Q: What is the target?

A: It is a CdiI immunity protein domain-containing protein from Micromonospora.

Q: Here is the target's sequence: MPFETLTYLAQWFHQDYDLLAPTPADLVRDFLATEEPQTVEELRRDLDQLAATDPTEEEVRALWLDHARSSYDPVQHGSSYLEWIRQIREIVAAGS

And here is the starting design, a 64-residue minibinder: PPEGLSREEYIEYNRNALVQLDQLLARLERKLAAGTMSPGTVAERREAVEKLKARIREDIAELQ

A model of the two together, with the target as the first chain:
């Protein structure tokens, strides 16, 4: 399945995920610090591959919420699905 | 929470989360032993994970 590691990241966003980190971005940073380097590289590849498809808001929403069953909806928090993916990519790039 | 889940699906979702959190605890212990994460950071994250596990167990109990 494509985007398996991005899906795995999304599953870290359980309904009470704010007990793990104060913000969604901080939870992504914790994922990067905790997971094995191979998993982090797989996440980077998934994000690059997704971006290369030039996805719509609805395509990212479907991946993040419907497929992955994440409990974090960036639109309900004043962002967008495309902006959230860009933010994750920036965090991954900064931690490499 | 994910939309559209039945009561049984919410229980399964939460049980899967407990499994993932136990795997996370194991990863934290491996990083502590390897010296690749500071003891203070591991202790902080362990506490946070244990709090979340306790909340999830309560949620499962309330649904049963």

Where do they meet?

A: Two binder helices lie against a site that includes the target's helical residues Y8, Q11, W12, L19, L20, D30 and T34, and its loop residues H14, Q15, D16, E35 and E36. All structures and outcomes here are computed predictions, untested by experiment. Each variant is made from and compared with the baseline, the best design so far.

Q: What happens to binding when the binder carries L24T+L52W?

A: L24, on binder helix 1, rests against target W12 and T34, and L52, on helix 2, against target D16, L19 and L20. Binding is predicted to deteriorate sharply, so the baseline stays. The variant cannot be placed reliably on the target. Threonine may lose nonpolar contact, or tryptophan may be too bulky, but their effects cannot be separated.

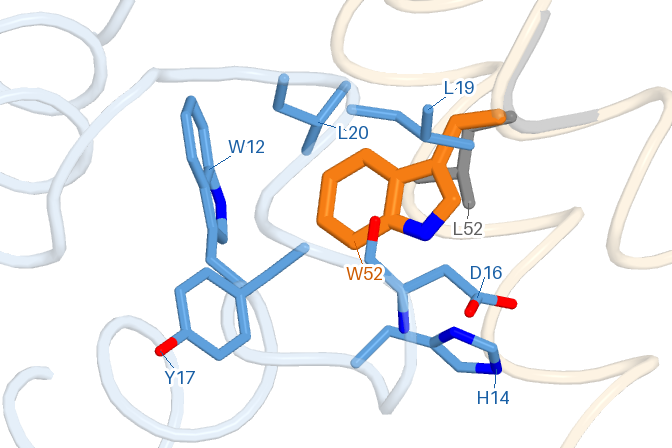
L52W overlaid on the earlier design's pose, with the old side chain gray, the new one orange, and target residues including D16, L19 and L20 blue. Each close-up shows one of several predicted models, with close polar atoms joined by dashes; the discussion ignores those that don't recur across predictions.

Q: Is the effect of I56V on affinity positive, negative, or null?

A: I56, on helix 2, lies against target H14. The predicted effect is about null, and isoleucine stays. Valine only grazes H14, while binder R55 gains contact with target L19, perhaps offsetting the lost carbon.

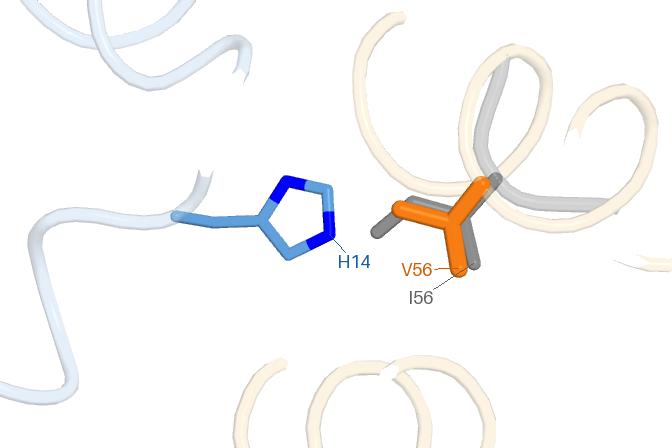
I56V beside target H14.

Q: Does binding survive A48I intact?

A: A48, on helix 2, sits against target L20. Predicted binding weakens greatly, so alanine stays. No dependable bound arrangement emerges. Alanine's methyl group probably fits a tight space where a larger, branched side chain would hold the helix away.

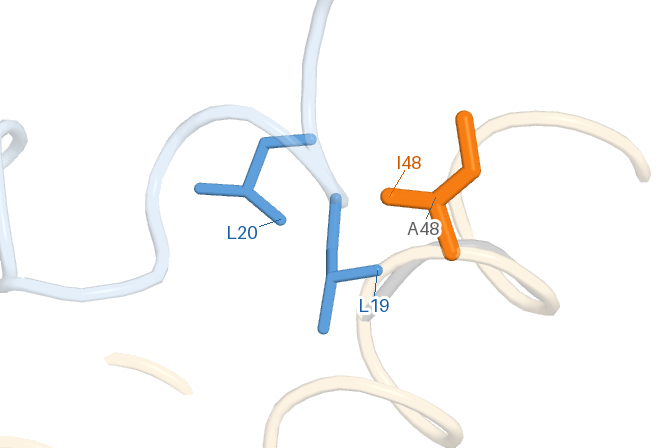
A48I overlaid on the earlier design's pose, near target L19 and L20.

Q: What happens with L24F?

A: This replaces the leucine touching target W12 and T34. Binding is expected to deteriorate, and leucine stays. Phenylalanine touches the same residues, so the contacts alone do not explain the loss. Its rigid, flat ring may fit between them less well.

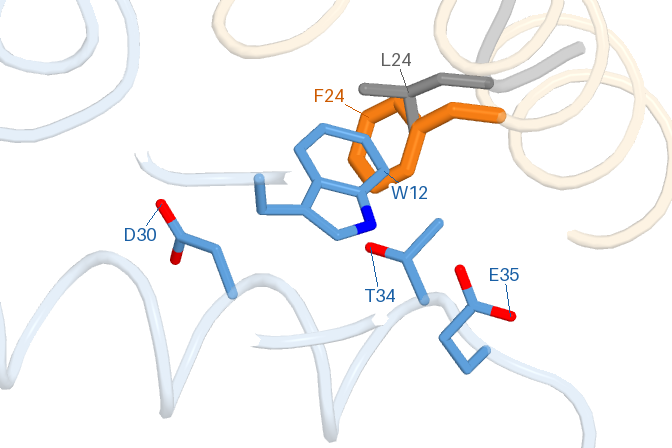
L24F among target W12, D30, T34 and E35.

Q: Is N14L+A48T positive, negative, or null for affinity?

A: Binder N14, on helix 1, hydrogen-bonds to target H14, and A48 touches target L20. The prediction is strongly negative, and neither replacement is kept. How this variant would sit is uncertain. Leucine's side chain cannot hydrogen-bond, and threonine may crowd L20 as isoleucine seems to. Either or both could be responsible.

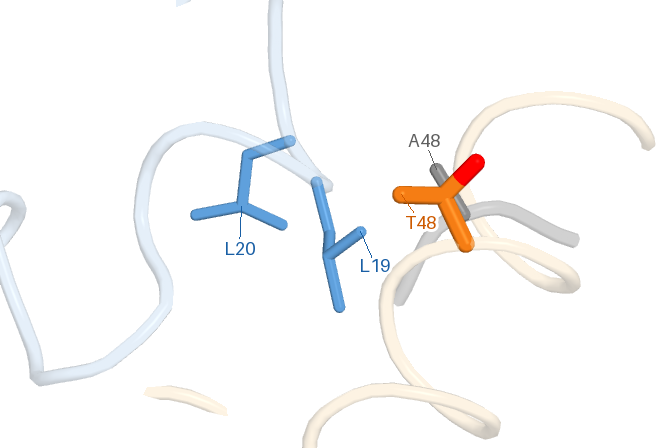
A48T near target L19 and L20.

Q: Does binding hold up under Q20Y+R45K?

A: Q20, on helix 1, hydrogen-bonds to target Q11. R45, on helix 2, lies against target D30, forming a salt bridge with it and a hydrogen bond with target T34. Predicted binding improves, and this becomes the baseline. Y20 nestles against Q11 and W12 and hydrogen-bonds to their backbone, while K45 retains only the salt bridge. The added packing could explain the gain, but neither replacement is isolated.

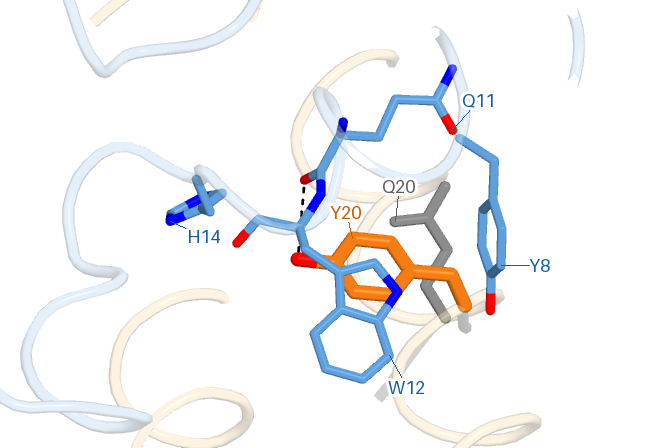
Q20Y with target Y8, Q11, W12 and H14.

Q: What happens when the binder then carries Y20T?

A: This removes the tyrosine that engages target Q11 and W12. Binding is predicted to improve, and T20 joins the baseline. Threonine touches W12 without the backbone hydrogen bonds, which suggests they are dispensable. Binder R27 also gains contact with target E36 and loses a hydrogen bond to target Y8. These contacts do not clearly explain the gain, though a bulky ring may be awkward here.

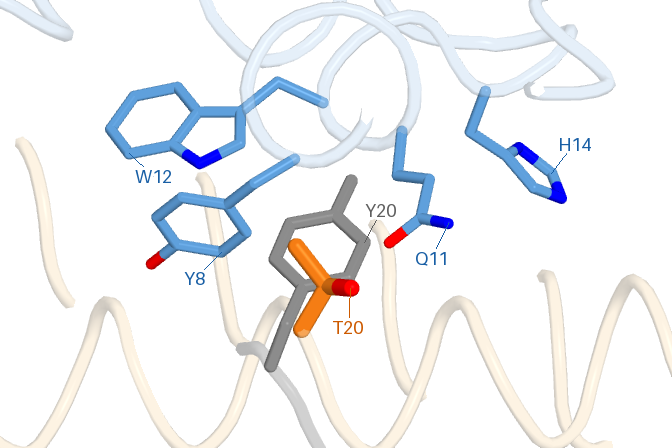
Y20T with target Y8, Q11, W12 and H14.

Q: Is the effect of R55L positive, negative, or null?

A: R55, on helix 2, forms a salt bridge with target D16. The computed effect is about null, and arginine stays. Leucine loses the bridge and merely brushes target L19. The bridge may be worth little, as is common when water competes for both charges.

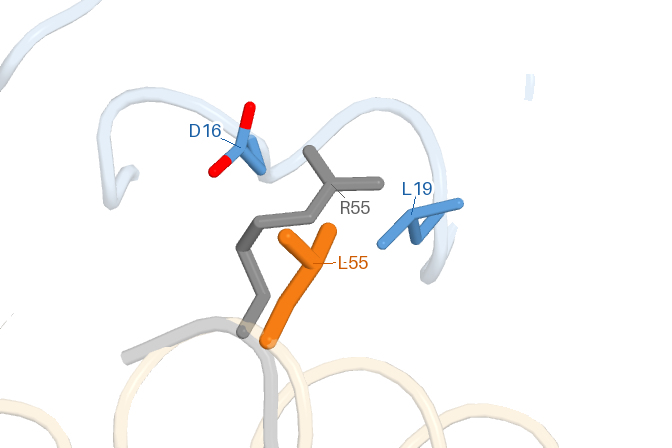
R55L near target D16 and L19.

Q: Does binding survive A17M intact?

A: A17, on helix 1, touches target H14. Binding is expected to survive and improve, so M17 is carried forward. Methionine keeps H14 and also reaches target W12, although binder R27 loses its contact with target E36. The flexible, nonpolar chain probably covers ring surface that alanine cannot reach.

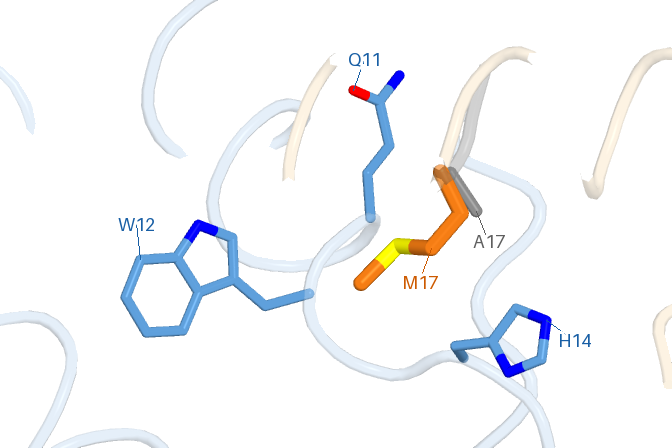
A17M with target Q11, W12 and H14.

Q: What happens with I56V on this baseline?

A: Binder I56 still rests on target H14. Predicted binding stays about level, and the baseline is unchanged. This time valine maintains the contact, so the shorter chain appears adequate without adding anything.

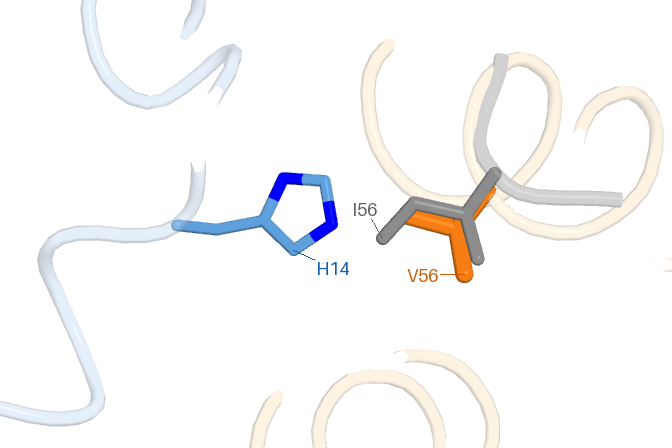
I56V next to target H14.

Q: Which way, if any, does D59T move affinity?

A: D59, on helix 2, hydrogen-bonds to target Q15 and lies near the negative charge of target D16. The predicted effect is positive, and T59 enters the baseline. Threonine makes only faint contact with Q15. The likely gain is relief of repulsion between the two aspartates, which seems to outweigh the lost hydrogen bond.

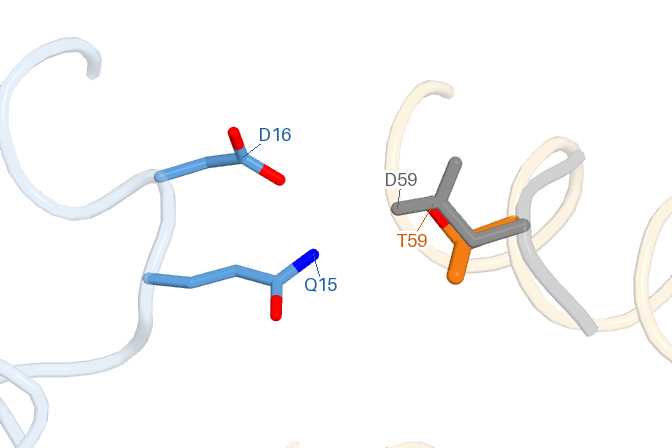
D59T near target Q15 and D16.

Q: Does binding come through N14V intact?

A: This replaces the asparagine hydrogen-bonded to target H14. Modelled binding weakens greatly, so N14 stays. Valine hardly reaches H14. Binder Y13 also loses its contact with H14 and its hydrogen bond to the target's Q15 backbone, and binder R55 leaves target L19. Asparagine probably anchors this whole region, which would also fit the result for N14L+A48T.

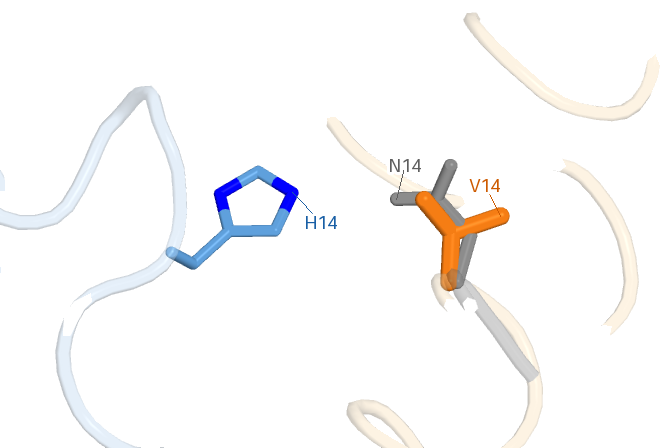
N14V beside target H14.

Q: What happens with I56V now that T59 is present?

A: The isoleucine again lies against target H14. Binding is predicted to stay about level, and I56 remains. Valine only skims H14. Similar outcomes on different baselines suggest that close packing here matters little.

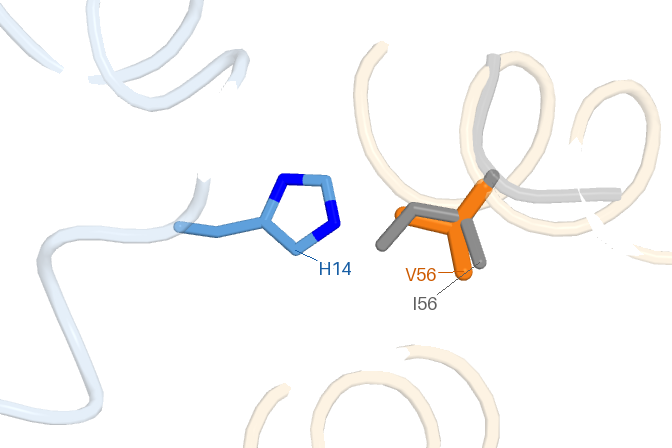
I56V and target H14.

Q: Is R57E positive, negative, or null for affinity?

A: R57, on helix 2, has no consistent contact with the target. The prediction is roughly null, and arginine stays. Glutamate finds no partner either, so the reversed charge is probably too far from the target to matter.

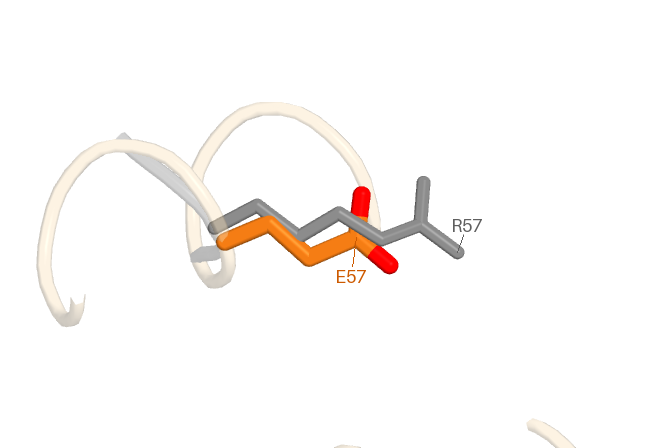
R57E, with no target residue close enough to be drawn.

Q: Does binding survive K31A intact?

A: K31, on helix 1, leans on target T34. Predicted binding is essentially intact but no better, so lysine stays. Alanine makes no lasting contact, and binder R27 also stops resting on T34, while binder L21 gains contact with target L20. The lysine's contribution seems small or easily compensated.

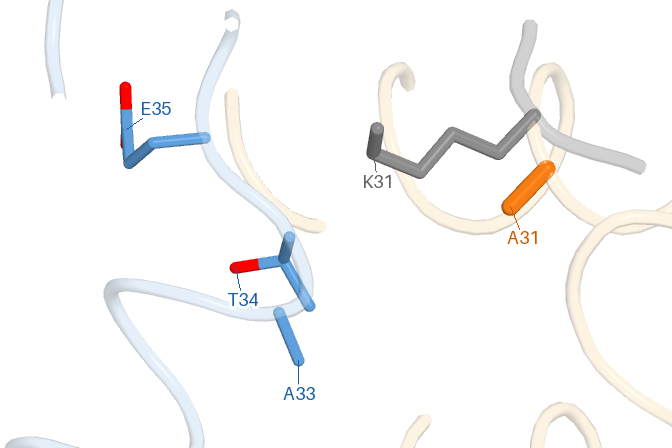
K31A near target A33, T34 and E35.

Q: What happens when the binder carries V49H?

A: V49, on helix 2, just grazes target L20. Binding is expected to stay about level, and valine remains. Histidine sits more fully against L20, and binder R27 gains a salt bridge with target E36, but binder L24 loses target T34. The gains and the loss may cancel.

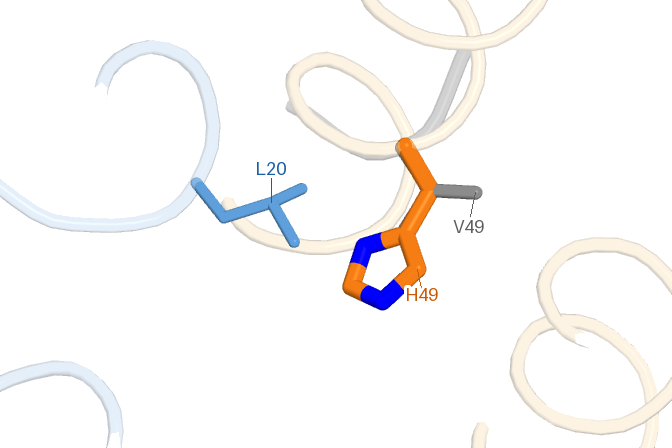
V49H beside target L20.

Q: Is the effect of T20M positive, negative, or null?

A: In this baseline, binder T20 only lightly touches target Y8 and W12. The computed effect is positive, and M20 is carried forward. Methionine lies against target Y8, Q11 and W12. Binder L21 gains contact with target W12 and L20, and binder R27 trades packing on target T34 for a hydrogen bond to its backbone. A long, flexible chain probably follows this aromatic surface better than a short one or a rigid ring.

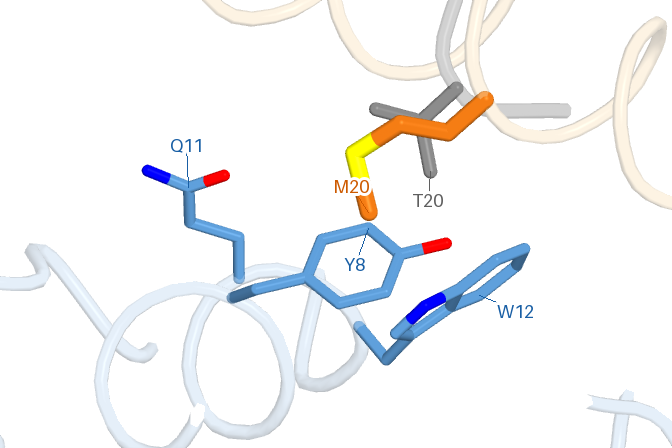
T20M with target Y8, Q11 and W12.

Q: Does binding hold up under V49A?

A: Binder V49 still has only marginal contact with target L20. Binding is predicted to hold about steady, and the baseline stays. Alanine grazes L20 too, though binder L21 loses contact with it. With both histidine and alanine tolerated, position 49 appears peripheral.

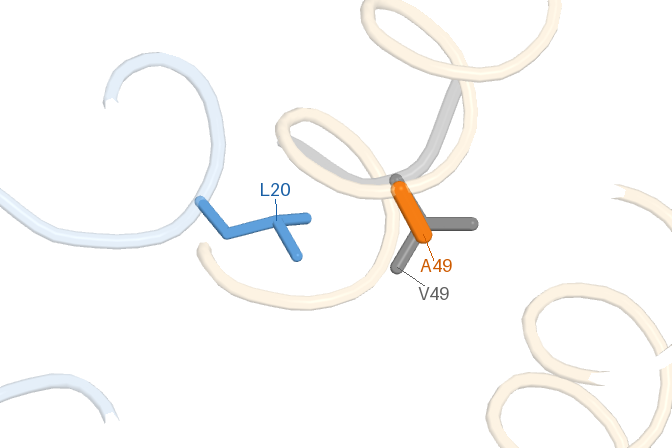
V49A beside target L20.

Q: What happens with M20W?

A: Binder M20 spans target Y8, Q11 and W12. Predicted binding deteriorates, so methionine stays. Tryptophan contacts Y8 and W12 and hydrogen-bonds to Y8, but leaves Q11. Binder R27 regains packing on target T34. However, binder L5 loses target R69, and binder Y10 and Y13 lose, respectively, packing and a backbone hydrogen bond with target Q15. The large ring may shift the binder enough to loosen these distant contacts.

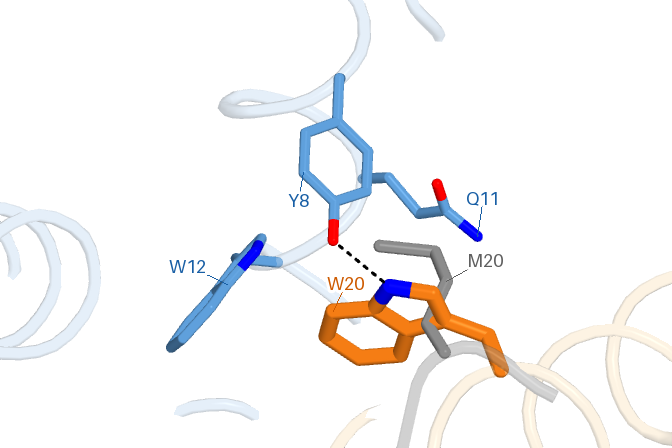
M20W with target Y8, Q11 and W12.

Q: Which design is best overall?

A: The one carrying A17M+Q20M+R45K+D59T. It is predicted to bind far better than the starting design, and its interface is modelled with confidence.

Its sequence is: PPEGLSREEYIEYNRNMLVMLDQLLARLERKLAAGTMSPGTVAEKREAVEKLKARIRETIAELQ

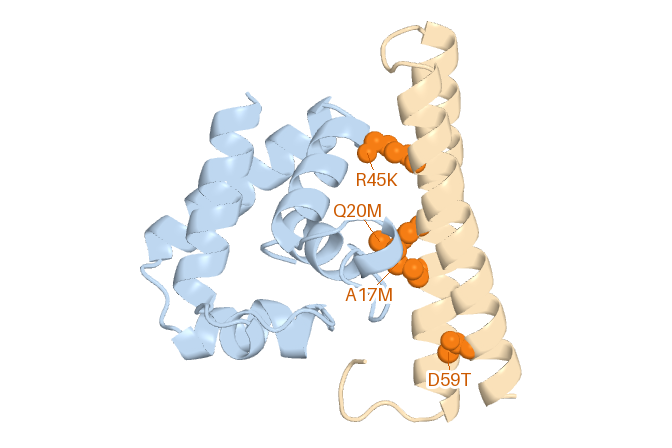
The final complex, with the target pale blue, the binder pale orange, and side chains that differ from the start as orange spheres.

Q: What does this target want from a binder?

A: The predictions favor a polar anchor beside a well-fitted nonpolar surface. On binder helix 1, that means asparagine at 14 to hydrogen-bond with target H14, supported by Y13. Flexible methionines at 17 and 20 cover target W12 and its neighbors, and leucine is preferred to phenylalanine at 24.

On helix 2, they favor a small alanine at 48 against target L20, and neutral threonine over aspartate at 59, near target D16. The best design also keeps L52 against target L19 and L20, and K45 paired with target D30, though neither position is changed alone. Binder positions 31, 49, 55, 56 and 57 tolerate the replacements tried without gaining from them.

The predictions argue against losing the hydrogen bond at 14, adding bulk at 48, placing large rings at 20 or 24, and bringing a negative charge close to the target's D16.